The starting design is a 112-residue nanobody directed at a bacterial protein of the ribonuclease HI family.

Target: MSPNKTIKVHTDGASRGNPGDAAIGIAVYDEYGNTIATYNEYIGKQTNNYSEYSALVKSLELLHNVEINYDKIEFYSDSELMVNQLTGKYIIRNERLRDLSLKFKEEIRILGKPFEIFHVSREDNKDADKLANEALNEVLKPKK

Starting nanobody: EVQLVESGGGLVQAGGSLRLSCVASGIALGDDSMAWYRQPPGNERDWVATIWLLITFYADSVKGRFTVSRDNAKNTLYLQMNSLEPEDTATYYCWDDDYYIWGQGTLVTVSS

Structure prediction before any mutation:
């Protein structure tokens, strides 16, 4: 009998300015800590908080296409604000962030898996942070 | 017209239990993200618990003592409060995050 399988999803939004050039980073691990998937993307000029939410929402799009079996999702973010807003501790008053939170709620409902959301230190989120910064560096580096 | 109405508050001794109800009218609660907040006398409104789909979140101060649940057939959100402490004294409010509305509140007083 296999145990309940948990996947661990780390997300990070990075920006150079608030608003500024921004990117997202996502790292997905199996229950043993092996990397299942990584993703990063430049997302244009965005606020810090928008970038954090964008990373989370994009992670769900990636999970819709993942063919591994899992029973539970654990999300990890170094954004204390986002985690507190999504758990209901803080009410979301910003319209753009509320739109992203509603998209997250719809996508997670479609996945139909139990989940938890955890706030972690930046040091404990370094793979996602590195992925986001690599996407920024690629776009911002001169190449001509 | 959309309304949330809380009930079930009252005076209870420390260690006791109460069950709060929040009845919705004008909307179906369905899968809405719903929460309980509380406002202690002279203090700000603090988050207590959230239910969304089948997933629940709790403030650290109430974990293991409070349970949020929902009965869609009765269009009602519940908060079961056990092992009540004097610091749980507050007006308790129901919140629907999808419709962005508050209830009127129900007072809970926990005596020592």
């Amino acid at each position: 009998m296999s145990p309940n399988k948990t996947i661990k999803v780390h997300t990070d939004g990075a920006s150079r300015g608030n608003p500024g050039d921004a990117a997202i980073g996502i790292a997905v691990y199996d229950e043993y800590g092996n990397t299942i998937a990584t993703y990063n993307e430049y997302i244009g000029k965005q606020t810090n908080n928008y970038s954090e939410y964008s990373a989370l929402v994009k992670s769900l799009e990636l999970l819709h296409n993942v063919e591994i079996n899992y029973d539970k999702i654990e999300f990890y973010s170094d954004s204390e604000l986002m985690v507190n807003q999504l758990t209901g501790k803080y009410i979301i008053r910003n319209e753009r962030l509320r739109d992203l939170s509603l998209k997250f709620k719809e996508e997670i409902r479609i996945l139909g898996k139990p989940f938890e959301i955890f706030h972690v230190s930046r040091e404990d989120n370094k793979d996602a942070d590195k992925l986001a910064n690599e996407a920024l560096n690629e776009v911002l580096k001169p190449k001509k | 017209e959309v309304q949330l109405v809380e009930s079930g508050g009252g005076l209870v001794q420390a260690g006791g239990s109460l069950r709060l109800s929040c009845v919705a009218s004008g909307i179906a609660l369905g899968d809405d993200s719903m929460a309980w907040y509380r406002q202690p006398p002279g203090n700000e409104r603090d988050w207590v618990a959230t239910i969304w789909l089948l997933i629940t979140f709790y403030a650290d101060s109430v974990k293991g003592r409070f349970t949020v649940s929902r009965d869609n057939a009765k269009n009602t959100l519940y908060l079961q409060m056990n092992s009540l402490e004097p610091e749980d004294t507050a007006t308790y409010y129901c919140w629907d995050d999808d419709y962005y509305i508050w209830g009127q509140g129900t007072l809970v007083t926990v005596s020592s």

All structures and binding effects described here are computed, and none comes from an experiment. Residues are numbered sequentially along each chain, without an antibody numbering scheme.

The nanobody's framework residues Tyr37, Trp47 and Trp102 lie against a target loop running from Gly88 to Ile92. Of its binding loops, CDR2 covers target Thr87, the helix carrying Lys105, Ile108 and Arg109, and the strand residue Phe115. CDR3 reaches target Ile91, Arg98 and Lys105.

## Mutant 1: Tyr100→Arg

In CDR3, Tyr100 rests against target Ile91 and Arg98 and hydrogen-bonds to the backbone of Ile92. With arginine here, the mutant comes out far ahead in the prediction and becomes the running best. Arg100 forms a salt bridge with target Glu95 and still lies along Arg98. The new charge pair probably outweighs both the lost contacts and the repulsion between the arginines.

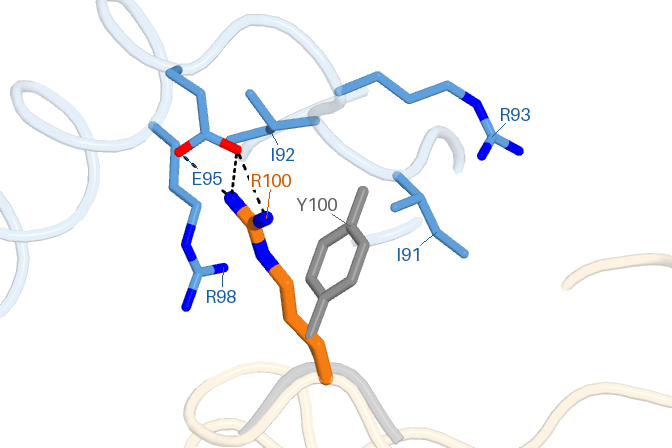
Tyr100→Arg near target Ile91, Glu95 and Arg98, with the old side chain gray, the new one orange and target residues blue. These views use one predicted model apiece and draw its polar contacts as dashes; a bond that most other predictions lack is treated as absent in the text.

## Mutant 2: Asp97→Tyr

Asp97, also in CDR3, makes salt bridges with target Arg98 and Lys105 and a backbone hydrogen bond to Arg98. The prediction puts this mutant far behind. Tyr97 cannot be placed reliably, so its contacts are unknown, but losing a negative charge between positive side chains is a plausible cause.

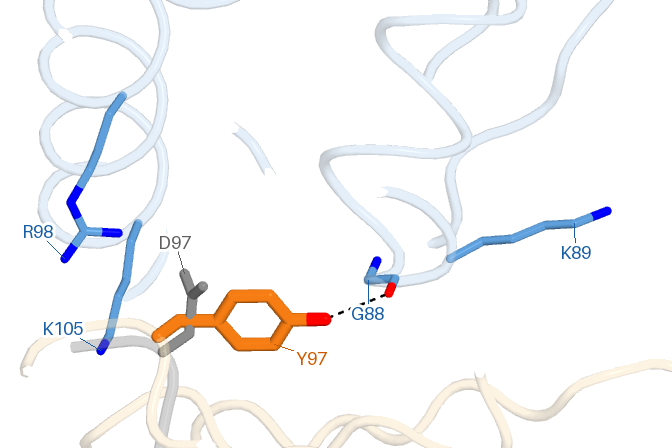
Asp97→Tyr with target Arg98 and Lys105.

## Mutant 3: Thr50→Phe, Phe57→Trp, Asp98→Leu

In CDR2, Thr50 touches target Thr87 and hydrogen-bonds to its backbone, while Phe57 meets Thr87, Phe115 and Ile117. CDR3's Asp98 makes a backbone hydrogen bond to target Arg98. Together the mutations come out behind.

Leu98 keeps its backbone bond, but Phe50 touches Thr87 and Gly88 without one, and Trp57 meets only Thr87. Binder Trp47 also loses Thr87, and Asp97 its salt bridge to Arg98. No single mutation can be blamed.

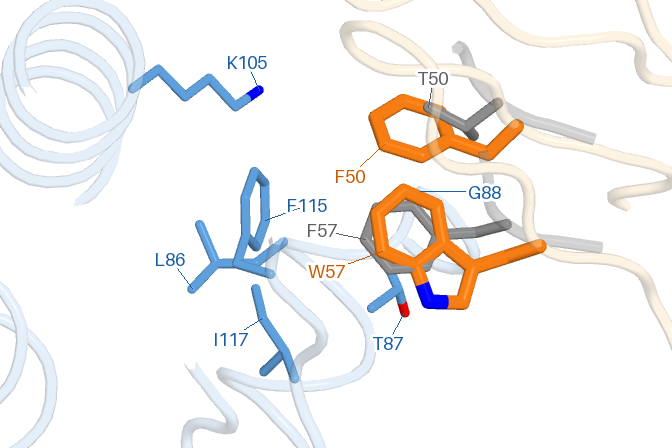
Thr50→Phe and Phe57→Trp around target Thr87, Gly88, Phe115 and Ile117.

## Mutant 4: Leu29→Ile, Ser33→Leu, Trp52→Phe

In CDR1, Leu29 has no lasting contact and Ser33 only grazes target Lys105. CDR2's Trp52 sits against target Phe104, Lys105, Ile108 and Phe115. This combination comes out ahead in the prediction, and all three mutations join the running best.

Ile29 stays off the target, Leu33 leans on Lys105, and Phe52 trades Phe104 for Arg109. Binder Asp98 gains salt bridges to Lys105 and Arg109, though Trp47 loses Thr87. A better fit around Lys105 may be responsible, but the credit cannot be divided.

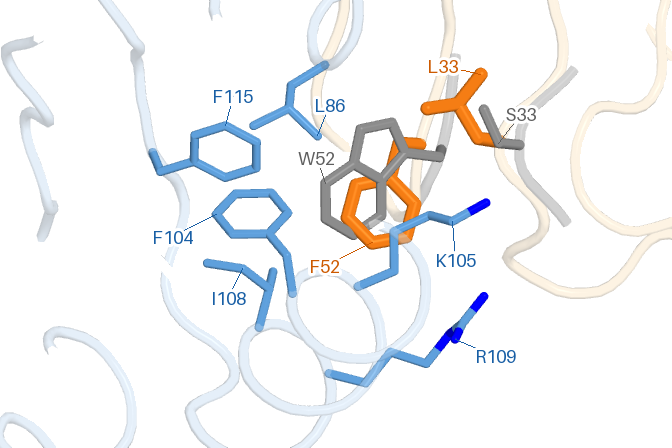
Ser33→Leu and Trp52→Phe beside target Lys105, Ile108, Arg109 and Phe115.

## Mutant 5: Phe52→Leu

Phe52 now contacts target Lys105, Ile108, Arg109 and Phe115. Leucine falls behind in the prediction. It retains only Lys105 and Phe115, and binder Asp98 loses its bridge to Arg109. The smaller side chain probably covers too little of the patch between helix and strand.

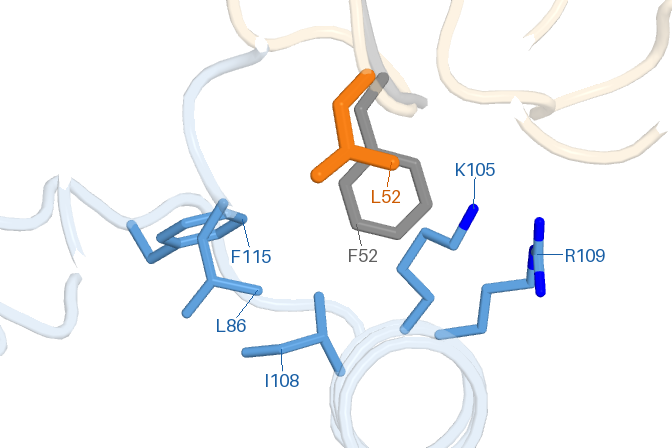
Phe52→Leu with target Lys105, Ile108, Arg109 and Phe115.

## Mutant 6: Asp32→Gln, Asp97→Glu, Arg100→Lys

CDR1's Asp32 brushes target Arg109, Asp97 pairs with Arg98 and Lys105, and Arg100 pairs with Glu95. The mutant comes out far behind.

Gln32 leaves the target, and Lys100 keeps the arginine's contacts. Glu97 holds its backbone bond and the Lys105 bridge but loses the Arg98 bridge, while binder Asp98 loses its bridges to Lys105 and Arg109. Side-chain length may matter as well as charge, although these mutations are not separated.

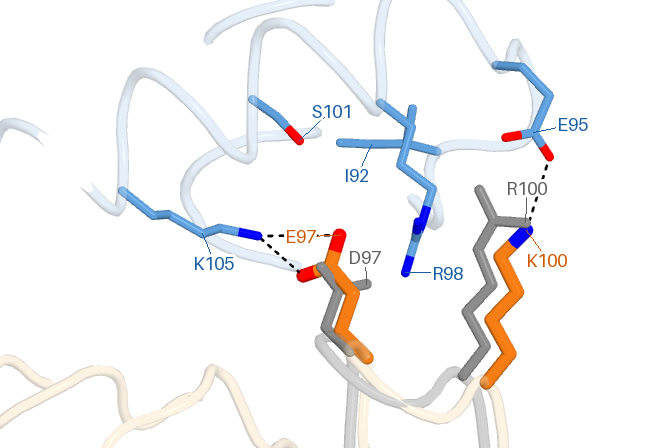
Asp97→Glu and Arg100→Lys near target Glu95, Arg98 and Lys105.

## Mutant 7: Leu54→Gln

Leu54 is in CDR2 and makes no persistent contact with the target. Glutamine comes out ahead in the prediction and is carried forward. It stays clear of the target too, so contacts do not explain the gain.

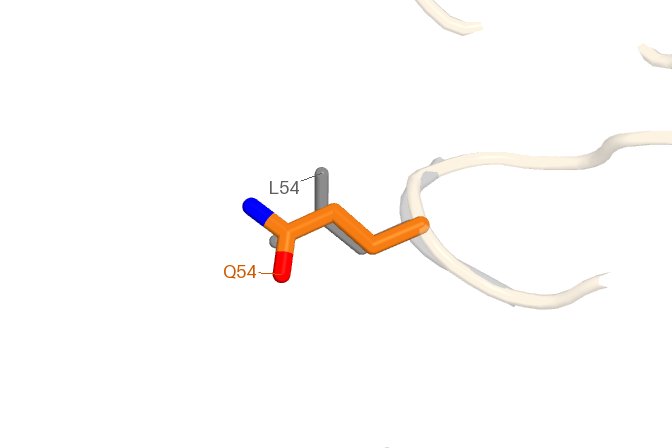
Leu54→Gln, with no target residue close enough to draw.

## Mutant 8: Phe57→Trp

In the running best, Phe57 lies against target Thr87 and Phe115. Tried alone, tryptophan moves the design ahead in the prediction and is kept. Trp57 has the same partners, and its broader ring may cover them better, even though binder Leu53 loses target Arg109 and Ile55 loses Pro114. This mutation was also part of mutant 3, a reminder that a losing combination can contain a change that helps in another setting.

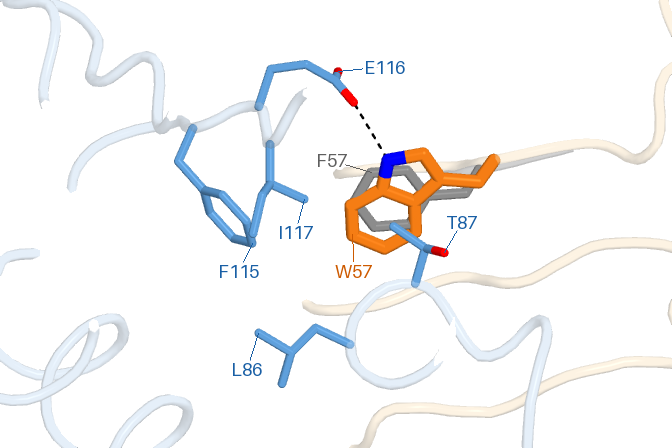
Phe57→Trp beside target Thr87 and Phe115.

## Mutant 9: Asp31→Trp

Asp31 in CDR1 now touches target Arg109 and forms a salt bridge with it. The prediction places the tryptophan mutant behind. Trp31 still touches Arg109, which suggests that bulk does not make up for the missing charge.

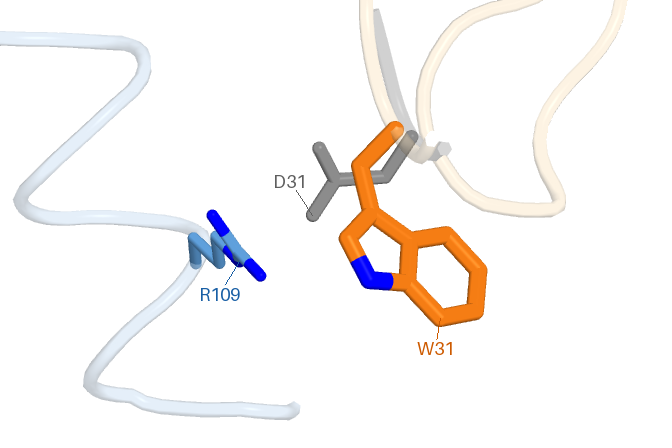
Asp31→Trp with target Arg109.

## Mutant 10: Phe52→Trp, Asp97→Asn, Arg100→Glu

At this stage Phe52 meets target Lys105, Ile108 and Phe115. Asp97 bridges to Lys105 and bonds through its backbone to Arg98, and Arg100 pairs with Glu95. The trio lands far behind in the prediction.

Trp52 regains Phe104, Asn97 keeps only the backbone bond, and Glu100 pairs with Arg98 instead of Glu95. The lost Lys105 and Glu95 bridges are likely contributors, though neither loss is isolated here.

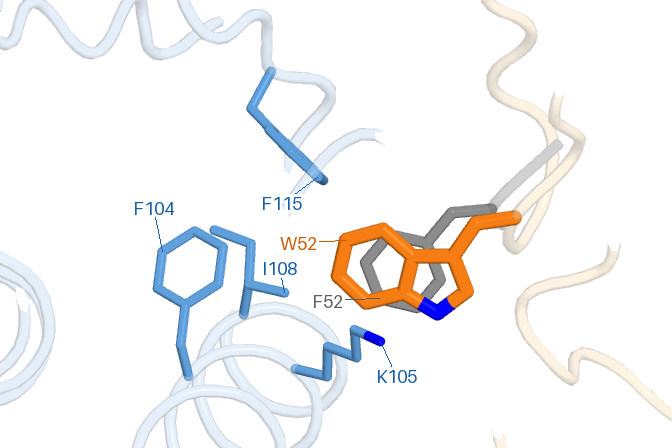
Phe52→Trp among target Phe104, Lys105, Ile108 and Phe115.

## Mutant 11: Leu33→Val

Leu33 leans on target Lys105. Shortening it to valine leaves the mutant far behind in the prediction. Val33 still touches the lysine, but binder Asp98 no longer bridges to it. A longer side chain at 33 may help hold Lys105 in position for that pairing.

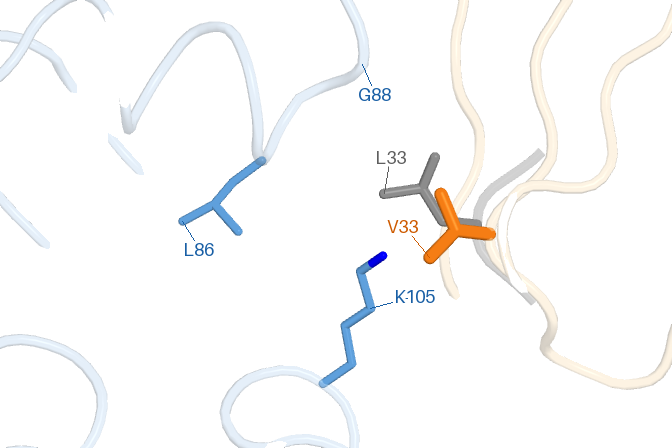
Leu33→Val next to target Lys105.

## Mutant 12: Asp97→Phe

Asp97 supplies a salt bridge to target Lys105 and a backbone bond to Arg98. This mutant comes out far behind. Phe97 gives up both interactions and touches target Gly88 instead. As with tyrosine, an uncharged ring seems a poor match for this positive patch.

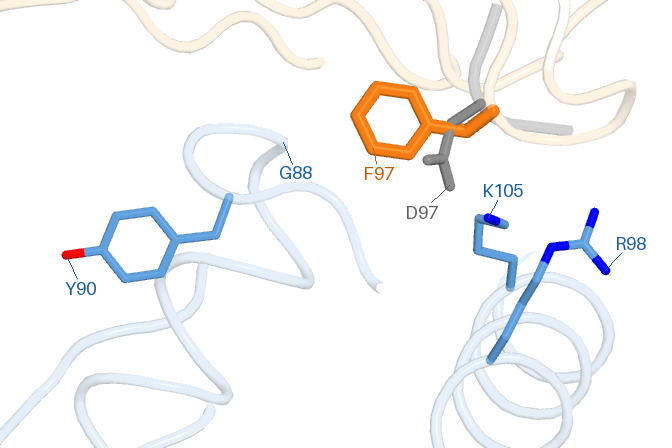
Asp97→Phe with target Gly88, Arg98 and Lys105.

## Mutant 13: Leu33→Phe

Leu33, whose partner is target Lys105, is now made larger. The mutant comes out about level, and the running best keeps leucine. Phe33 retains Lys105 and also reaches Leu86, Thr87 and Gly88. The position apparently has room for a ring, but extra contacts need not improve predicted binding.

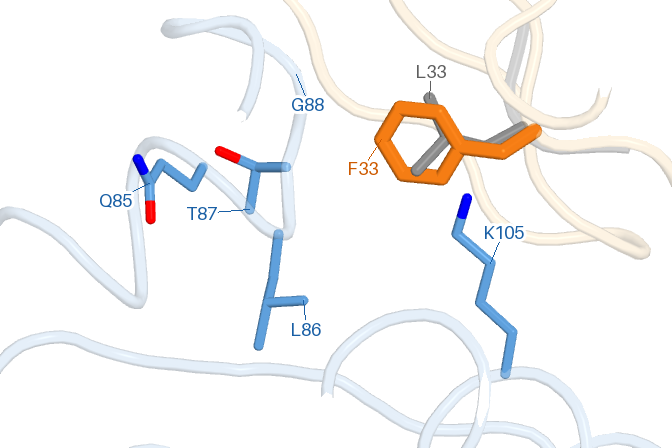
Leu33→Phe near target Leu86, Thr87, Gly88 and Lys105.

## Mutant 14: Phe52→Leu, Trp57→Tyr, Asp97→Ala

Phe52 covers target Lys105, Ile108 and Phe115, Trp57 covers Thr87 and Phe115, and Asp97 engages Arg98 and Lys105. In the prediction, this mutant finishes far behind.

Leu52 loses Ile108, Tyr57 exchanges Phe115 for a hydrogen bond to the Ile117 backbone, and Ala97 merely skims Arg98. Binder Leu33 shifts from Lys105 to Gly88, while Leu53 picks up Lys105 and Arg109. Leu52 has already fallen behind alone, and losing the charge at 97 probably adds to the cost.

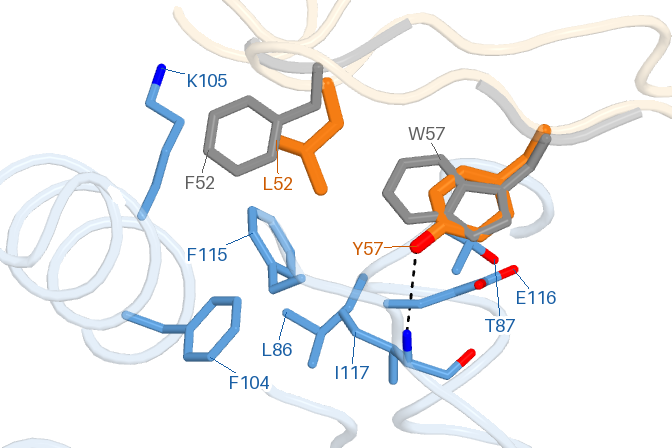
Phe52→Leu and Trp57→Tyr around target Thr87, Lys105, Phe115 and Ile117.

## Mutant 15: Phe52→Tyr

This mutation adds a hydroxyl to the ring that contacts target Lys105, Ile108 and Phe115. It comes out behind. Like leucine, Tyr52 keeps Lys105 and Phe115 but misses Ile108, perhaps because the polar group shifts the ring on this largely hydrophobic patch.

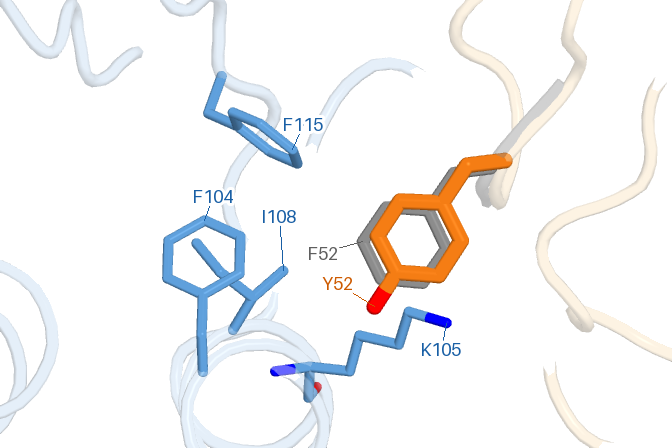
Phe52→Tyr with target Lys105, Ile108 and Phe115.

## Mutant 16: Thr50→Gly

Thr50 rests on target Thr87 and hydrogen-bonds to its backbone. Removing the side chain puts the mutant far behind in the prediction. Gly50 makes only faint contact with Thr87, while binder Leu33 gains Leu86, Thr87 and Gly88. The lost bond and packing probably both matter, and glycine may also loosen the binder locally.

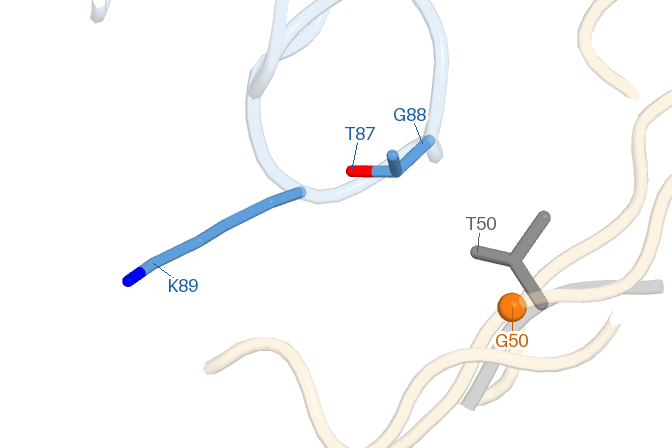
Thr50→Gly beside target Thr87 and Gly88.

## What the target wants from a binder

The best design overall is mutant 8, which carries Leu29→Ile, Ser33→Leu, Trp52→Phe, Leu54→Gln, Phe57→Trp and Tyr100→Arg. It comes out far ahead of the start in the prediction, and its interface is modelled with confidence.

Final nanobody: EVQLVESGGGLVQAGGSLRLSCVASGIAIGDDLMAWYRQPPGNERDWVATIFLQITWYADSVKGRFTVSRDNAKNTLYLQMNSLEPEDTATYYCWDDDYRIWGQGTLVTVSS

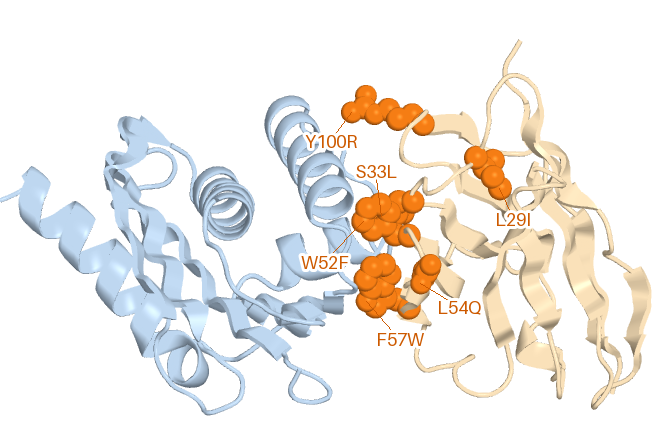
The final complex, with the target pale blue, the binder pale orange and side chains that differ from the start as orange spheres.

The predictions favor acidic side chains facing the target's positive helix: Asp97 and Asp98 toward Lys105, and Asp31 toward Arg109. Both CDR3 aspartates also bond through their backbones to Arg98. At binder position 100, the preference is for arginine, which reaches target Glu95.

For packing, they favor phenylalanine at 52 against target Lys105, Ile108 and Phe115, tryptophan at 57 over Thr87 and Phe115, and leucine or phenylalanine at 33 beside Lys105. Position 50 suits threonine, with its bond to the Thr87 backbone. Binder Tyr37, Trp47, Trp95 and Trp102 hold the target loop around Gly88 and Ile91, although their importance is untested. Glutamine is preferred to leucine at 54, away from the target.

The predictions argue most consistently against replacing Asp97, since every mutant that does so comes out far behind. They also disfavor glycine at 50, valine at 33, tryptophan at 31, and leucine or tyrosine at 52.